Reading an antibody interface on an LprI domain protein

An arginine on one of the target's helices stands out at this site, because neighbouring residues of a single antibody loop meet it with backbone, hydroxyl and carboxylate. The target is a lysozyme inhibitor LprI N-terminal domain-containing protein from Roseobacteraceae, possibly just one domain of it, and the binder is an antibody Fv. Every structure and outcome here is a computed prediction, untested by experiment.

Target sequence: MKTLICAVTFAALCSPLWGQVQGAEACLAKAMQNGTDPTLCLDAPDAACMDNAQETPVVSTSCFAENRAQWGAAIGKRMDMLPDTTDTTVARIEARYDVIGAMVQCDRIEALAKAASDLSGPQIALQKERCLARANALTYVRLFARTHPAVEDSQ

Starting design: VH: EVQLVQSGAEVKKPGSSVKVSCKASGGSKSGYAISWVRQAPGQGLEWMGVIIPFLGYIDYAQKFQGRVTITADESTSTAYMELSSLRSEDTAVYYCARGPWYDPTGPLEYWGQGTLVTVSS VL: NFMLTQPHSVSESPGKTVTISCTRSSGDIGSRFVQWYQQRPGSAPTTVIYRNTLRPSGVPDRFSGSIDSSSNSASLTISGLKTEDEADYYCQSYGDSLFSMVFGGGTKLTVL

Backbone model:
Amino acid sequence: MKTLICAVTFAALCSPLWGQVQGAEACLAKAMQNGTDPTLCLDAPDAACMDNAQETPVVSTSCFAENRAQWGAAIGKRMDMLPDTTDTTVARIEARYDVIGAMVQCDRIEALAKAASDLSGPQIALQKERCLARANALTYVRLFARTHPAVEDSQ
Amino acid sequence: EVQLVQSGAEVKKPGSSVKVSCKASGGSKSGYAISWVRQAPGQGLEWMGVIIPFLGYIDYAQKFQGRVTITADESTSTAYMELSSLRSEDTAVYYCARGPWYDPTGPLEYWGQGTLVTVSS
Amino acid sequence: NFMLTQPHSVSESPGKTVTISCTRSSGDIGSRFVQWYQQRPGSAPTTVIYRNTLRPSGVPDRFSGSIDSSSNSASLTISGLKTEDEADYYCQSYGDSLFSMVFGGGTKLTVL
Repeated sequence: MKTLICAVTFAALCSPLWGQVQGAEACLAKAMQNGTDPTLCLDAPDAACMDNAQETPVVSTSCFAENRAQWGAAIGKRMDMLPDTTDTTVARIEARYDVIGAMVQCDRIEALAKAASDLSGPQIALQKERCLARANALTYVRLFARTHPAVEDSQ
Repeated sequence: EVQLVQSGAEVKKPGSSVKVSCKASGGSKSGYAISWVRQAPGQGLEWMGVIIPFLGYIDYAQKFQGRVTITADESTSTAYMELSSLRSEDTAVYYCARGPWYDPTGPLEYWGQGTLVTVSS
Repeated sequence: NFMLTQPHSVSESPGKTVTISCTRSSGDIGSRFVQWYQQRPGSAPTTVIYRNTLRPSGVPDRFSGSIDSSSNSASLTISGLKTEDEADYYCQSYGDSLFSMVFGGGTKLTVL
């Protein structure tokens, strides 16, 4: 979990994980503008949660769960901002099912780890939460890319 | 800020049905899950079921399967819980509680005020 | 398919520390997050611990949560007990179905 280094100018941003998702939107916009791989914007939040994965998997699991929740909130917020058109209705539907489909896939990974690995319960929970956090992050990238002109142009 | 406002208290006879409403204001329109939890006088919390309206996902606790129906109307941001074949043991406060659909492992963050349903002969 | 067992009641003096246990009957306690709710008489529950160990904004740091794999249990610890902590406390976790919830039986905390 990244320790919050509270920004002097952003006292309301003292949450340990708040800035990770906010920085991702700017990173994604820049990647789209420059034609670079937007999935690179997801690496830092993922890596930050792995610092204590072997010694204290419960801490890393909580870090990924927070990332998952922040990415999910970003998905919901963006879907709420979209105008009502057929194209944006399709984008909302795709994002909702992407998240639910990921839950099914990450449940399958958990079941396989229980059946076929020597991992402890906490280590399996960590693996699953990382799976879910990465899936929400990627879902956000897809939603952002599909809807970037619609949201940014409506400012 | 999310607020959940439930319908008022009801007194019902055994064998009848009750339908409790839960209207949400504020929060994300695009994603939520509503759970129903009841509490009999002097007893603990008991999960009854959940609905995620935009997915049409509904699940019930086995104890209530066949007697409970949970529905939602997204246009009015209102969820409903109907319990049929009421018995005196169904006397309880019924709560709706809201969590995000995208984090099913998160807490129930917002709770309605509760609806007392009294089943008396 | 599993139960969460809590002591029916616990009591302790102001200023002291109490621990409320929540034991899972089957499957690993660490495989699903545990939440803790406080309920005062006549009120809806409020969250005091979520995702095993985290406190919502406004909950004092004297509330803490933990997981113990060896006893297959979660614990809520309240240090520096105050009379206002007198309440019912529930643990909650998740079943195998996507949003299914299991509540513990509840613990009445009395502060003498």

Binder residues carry H: for the heavy chain or L: for the light chain, and target residues have no prefix. Numbering runs sequentially along each chain and follows no antibody scheme. Each variant is built on the baseline, the best design so far, and compared with it.

We begin in CDR-H2 with H:L55I, where the leucine rests against the target's Ile100. When it comes to this mutation, predicted binding stays where it was. Isoleucine keeps Ile100 and adds Tyr97, so one aliphatic side chain appears to serve as well as the other. The baseline is unchanged.

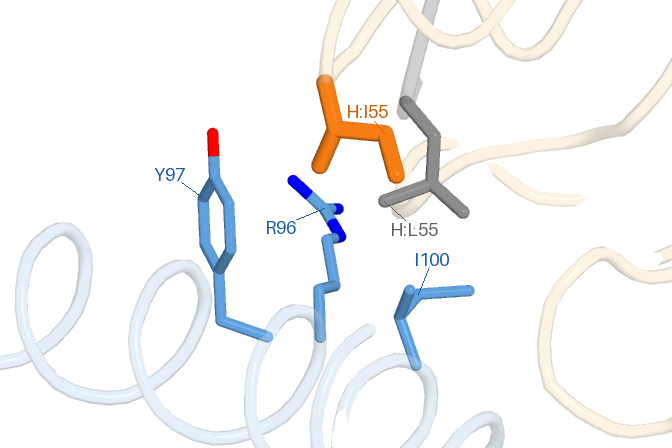
H:L55I with the old side chain in gray, the new one in orange, and target residues Arg96, Tyr97 and Ile100 in blue. Dashes in these pictures mark polar contacts in a single prediction; some don't hold up in repeat predictions, and the text doesn't count them.

H:L55F puts an aromatic ring in place of the same leucine on Ile100. After this mutation, the binder is expected to match the baseline in affinity. Phenylalanine lies against Arg96 instead, with a backbone hydrogen bond to it, which may be an even trade. Leucine stays.

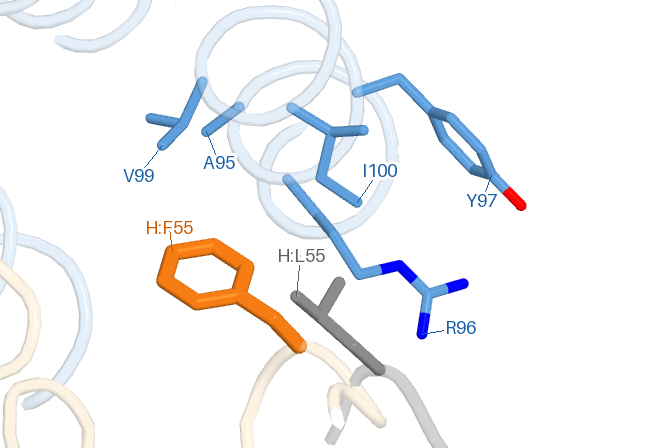
H:L55F beside target residues Ala95, Arg96, Tyr97, Val99 and Ile100.

Further along that loop, H:Y57K replaces a tyrosine that has no lasting contact with the target. Placed in the baseline, it shifts predicted binding favorably. The lysine makes no lasting contact either, so the contacts do not explain the gain. H:Y57K is carried forward.

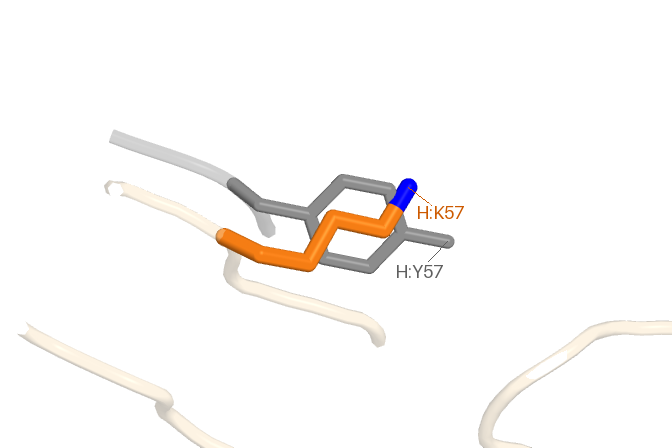
H:Y57K, with no target residue near enough to be drawn.

In CDR-L3, L:L98K changes a leucine that in this baseline lies against Asp107. Next to the baseline, the variant is predicted to bind equally well. Lysine could in principle pair with the aspartate, but it settles on no partner, and the hydrogen bond from H:Thr105 to Arg68 disappears. A positive charge nearby is apparently not enough, and the mutation is set aside.

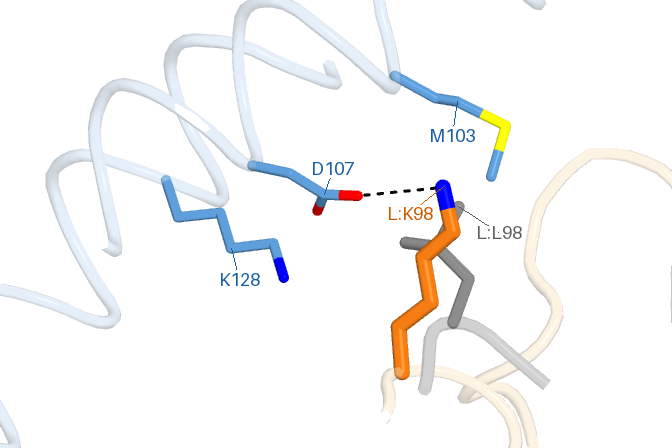
L:L98K with target residues Met103, Asp107 and Lys128.

L:D28K reverses the charge of a CDR-L1 aspartate that sits against Gly121. With this mutation, the modelled complex seems more loosely bound. The lysine only grazes Gly121. Its long, flexible chain probably covers this spot less well than the compact aspartate, which we keep.

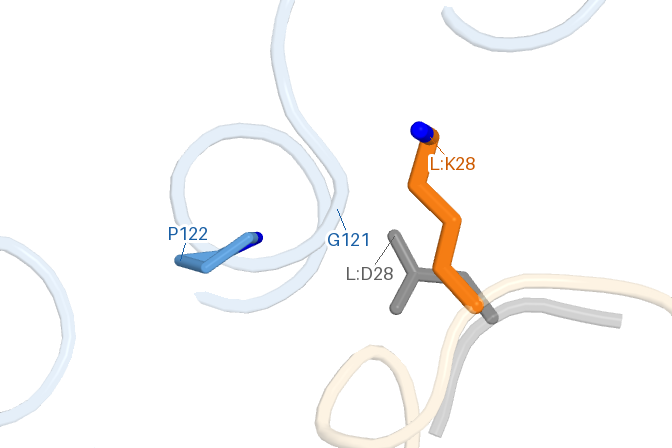
L:D28K near target residues Gly121 and Pro122.

In the same loop, L:G30V gives a side chain to a glycine that just brushes Gly121 and Ala125. Introduced into the binder, it improves the predicted affinity. Valine now packs against Gly121. Elsewhere, L:Ser31 gains a hydrogen bond to Lys114, L:Arg32 is no longer near that like charge, and H:Ser30 meets Met79. H:Tyr102 trades packing on Ala73 for Arg68, while H:Thr105 loses its bond to Arg68. A target glycine leaves the helix backbone exposed, and a small branched side chain plausibly fills the space above it. L:G30V joins the baseline.

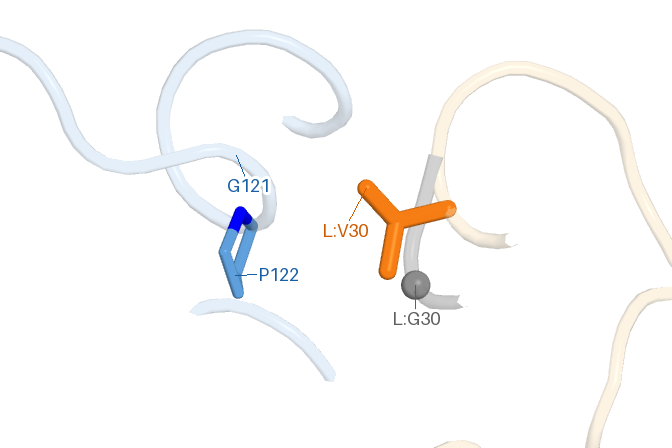
L:G30V near target residues Gly121 and Pro122.

H:D103E lengthens the CDR-H3 aspartate that both packs against Arg68 and forms a salt bridge with it. Now, when it comes to this extra methylene, predicted binding gets worse. Glutamate keeps the packing and the bridge, so the contacts offer no explanation, though a more flexible side chain may cost more to hold still. The baseline stands.

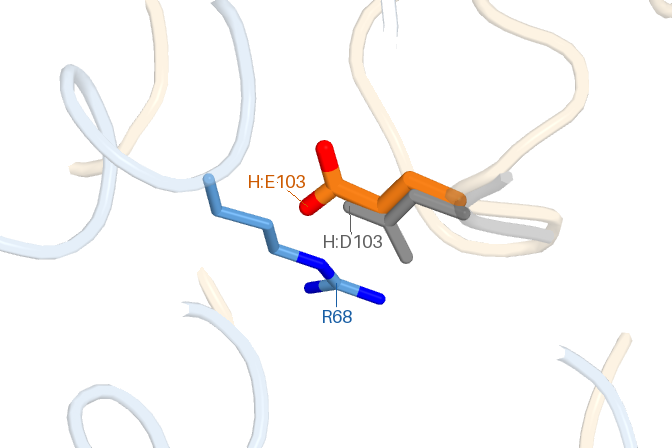
H:D103E with target residue Arg68.

H:L55F + H:D103Q alters the leucine, here resting on Val99, together with the aspartate paired with Arg68. After these mutations, the binder is predicted to show a large loss in affinity. Phenylalanine contacts Arg96 and Ile100, while glutamine lies against Ala69 and makes no salt bridge. H:Tyr102 loses its packing and backbone bond to Arg68, and H:Phe54 leaves Ala95, although H:Thr105 bonds to Arg68 again. Since H:L55F alone is neutral on an earlier baseline, suspicion falls on the missing negative charge, but no variant isolates H:D103Q. Neither mutation is kept.

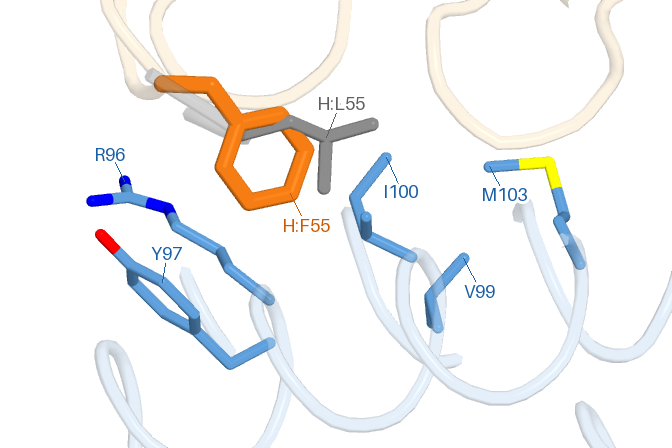
H:L55F among target residues Arg96, Tyr97, Val99, Ile100 and Met103.

In CDR-H1, H:S28T adds a methyl group to a serine that hydrogen bonds to Asp80. Placed in the baseline, it shifts predicted binding sharply for the worse. Threonine still touches Asp80, but the hydrogen bond is gone. The branch probably turns the hydroxyl away from the carboxylate, a reminder that keeping a functional group does not guarantee keeping its geometry. Serine stays.

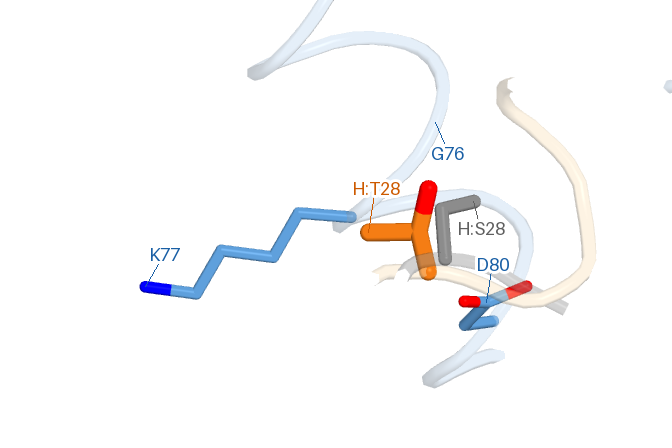
H:S28T with target residues Gly76, Lys77 and Asp80.

L:F33Y adds a hydroxyl to the CDR-L1 ring seated on Thr61, Ala65 and Glu129. Next to the baseline, this variant is predicted to bind far worse. Tyrosine only skims those residues, and the binder shifts on the target. H:Tyr102 and H:Asp103 stop packing against Arg68, and L:Ser31 loses its bond to Lys114, while H:Tyr102 picks up Ala73 and L:Leu98 picks up Met103. The likely reading is that the ring's seat has no room for a polar tip. We retain phenylalanine.

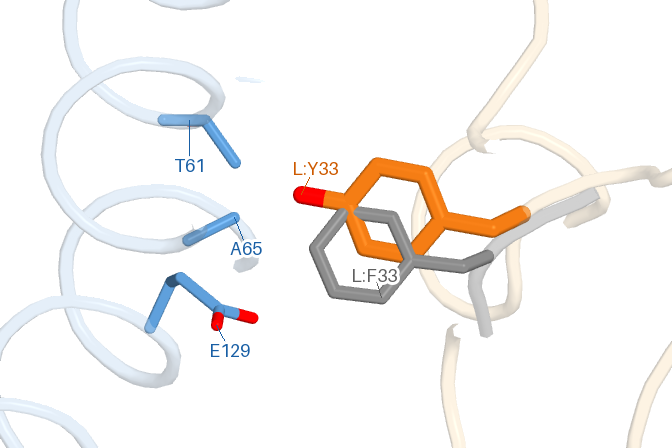
L:F33Y with target residues Thr61, Ala65 and Glu129.

H:S30T changes a CDR-H1 serine that touches Met79 and bonds to Asp80 through both backbone and side chain. With this mutation, the modelled complex seems just as tightly bound. Threonine preserves all of these interactions, so this position apparently accommodates the methyl group that H:28 does not. The baseline is unchanged.

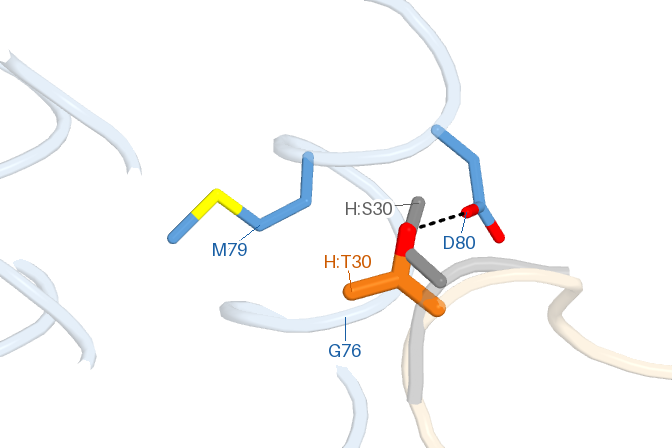
H:S30T with target residues Gly76, Met79 and Asp80.

In CDR-L2, L:L54T replaces a leucine in glancing contact with Ser62 and Glu66. Introduced into the binder, it conserves the predicted affinity. Threonine has no persistent partner, which suggests that this fringe contact contributes little. The mutation is not taken up.

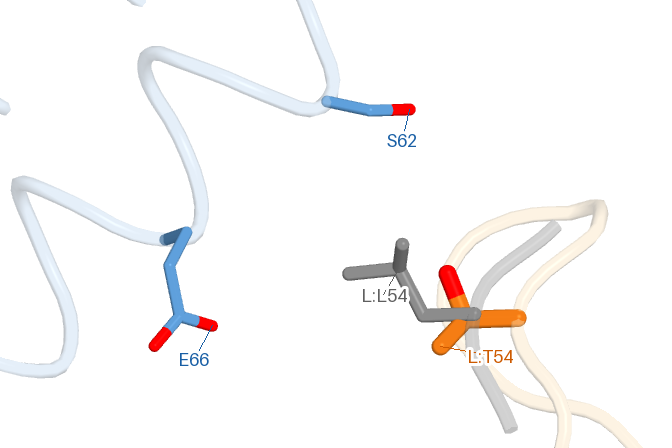
L:L54T near target residues Ser62 and Glu66.

L:Y94Q exchanges a CDR-L3 tyrosine that makes no stable contact with the target. When it comes to this mutation, predicted binding gets better. Glutamine does not engage the target either, but H:Lys57 now lies against Ile100, H:Pro104 leaves Met103, and L:Arg32 is again near Lys114. These mixed changes give no clear explanation, and the effect may be indirect, through how the loops sit together. L:Y94Q enters the baseline.

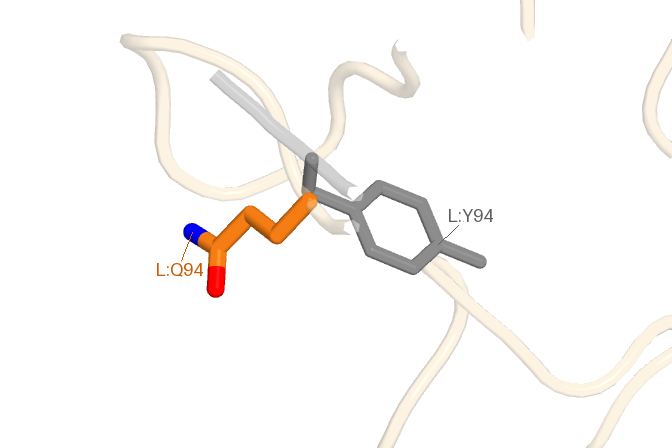
L:Y94Q, with no target residue near enough to be drawn.

H:D103E + L:L98R changes the aspartate that packs and pairs with Arg68, along with the leucine lying against Asp107. After these mutations, the binder is expected to gain affinity over the baseline. Glutamate holds the salt bridge to Arg68 without the packing, and the new arginine lies along Met103 and forms a salt bridge with Asp107. In CDR-H2, H:Pro53 gains a backbone bond to Arg96 and H:Phe54 reaches Ile75 and Val99, while H:Leu55 leaves Ile100. The new charge pair, which lysine at L:98 does not form, is a plausible source of the gain. Still, arginine is never tested alone, and the loss with H:D103E alone comes from a different baseline, so the credit belongs to the pair. Both are carried forward.

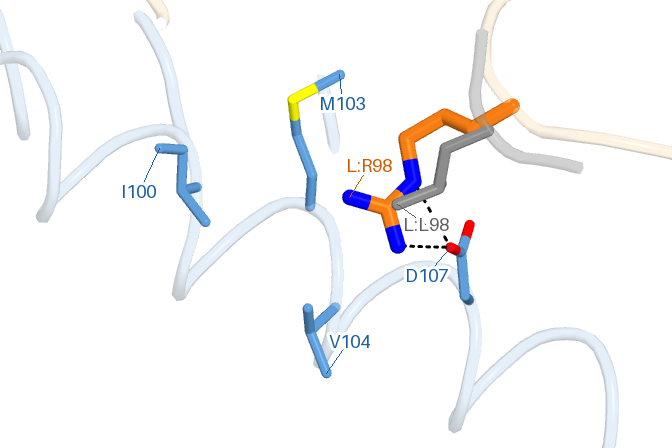
L:L98R with target residues Ile100, Met103, Val104 and Asp107.

H:S30Y puts a large ring in place of the serine whose backbone and hydroxyl bond to Asp80. Placed in the baseline, it leaves predicted binding where it was. Tyrosine keeps the backbone bond, packs against Met79 and Arg92, and hydrogen bonds to Asp84, which also forms a salt bridge with H:Lys29. These additions may only repay the lost side-chain bond to Asp80. Serine stays.

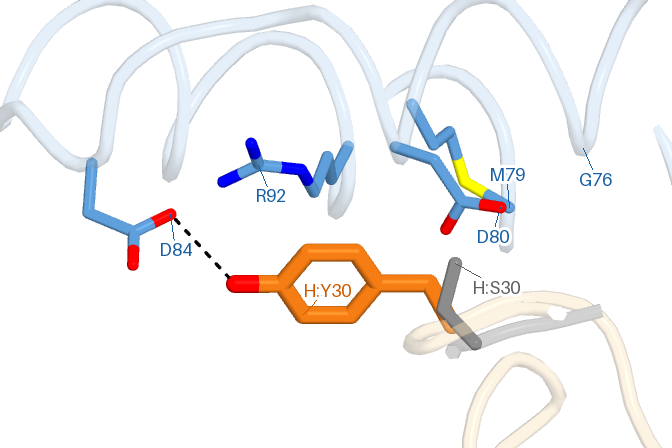
H:S30Y with target residues Met79, Asp80, Asp84 and Arg92.

The best design overall carries H:Y57K + H:D103E + L:G30V + L:Y94Q + L:L98R. It is predicted to bind far better than the start, and its interface is modelled with confidence.

Final design: VH: EVQLVQSGAEVKKPGSSVKVSCKASGGSKSGYAISWVRQAPGQGLEWMGVIIPFLGKIDYAQKFQGRVTITADESTSTAYMELSSLRSEDTAVYYCARGPWYEPTGPLEYWGQGTLVTVSS VL: NFMLTQPHSVSESPGKTVTISCTRSSGDIVSRFVQWYQQRPGSAPTTVIYRNTLRPSGVPDRFSGSIDSSSNSASLTISGLKTEDEADYYCQSQGDSRFSMVFGGGTKLTVL

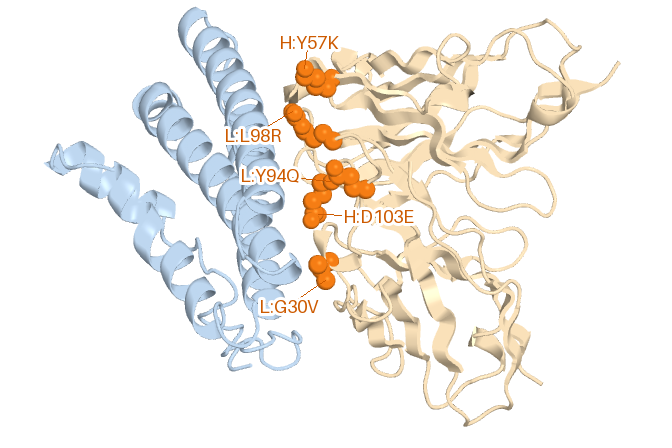
The final complex, with the target in pale blue, the binder in pale orange, and side chains that differ from the start as orange spheres.

What does this target want from a binder? The predictions favor aromatic side chains laid on its helices: H:Phe54 on the patch around Ile75, Met79 and Val99, H:Trp101 and H:Tyr102 around Gly72, and L:Phe33 on Thr61, Ala65 and Glu129. Of these, only L:Phe33 is probed by mutation. Around them, the favored design matches the target's charges, with an acid at H:103 for Arg68 and arginines at L:98, L:32 and L:51 for Asp107, Glu110 and Glu66, respectively. Glutamate at H:103 is favored only in the company of L:Arg98.

The predictions also favor serine at H:28 for Asp80, aspartate at L:28 and valine at L:30 near Gly121, and, for less evident reasons, lysine at H:57 and glutamine at L:94. Positions H:30, H:55 and L:54 tolerate the single mutations tried. What the predictions advise against is a branched side chain at H:28, a hydroxyl on the ring at L:33, lysine at L:28 and, most likely, losing the negative charge that faces Arg68.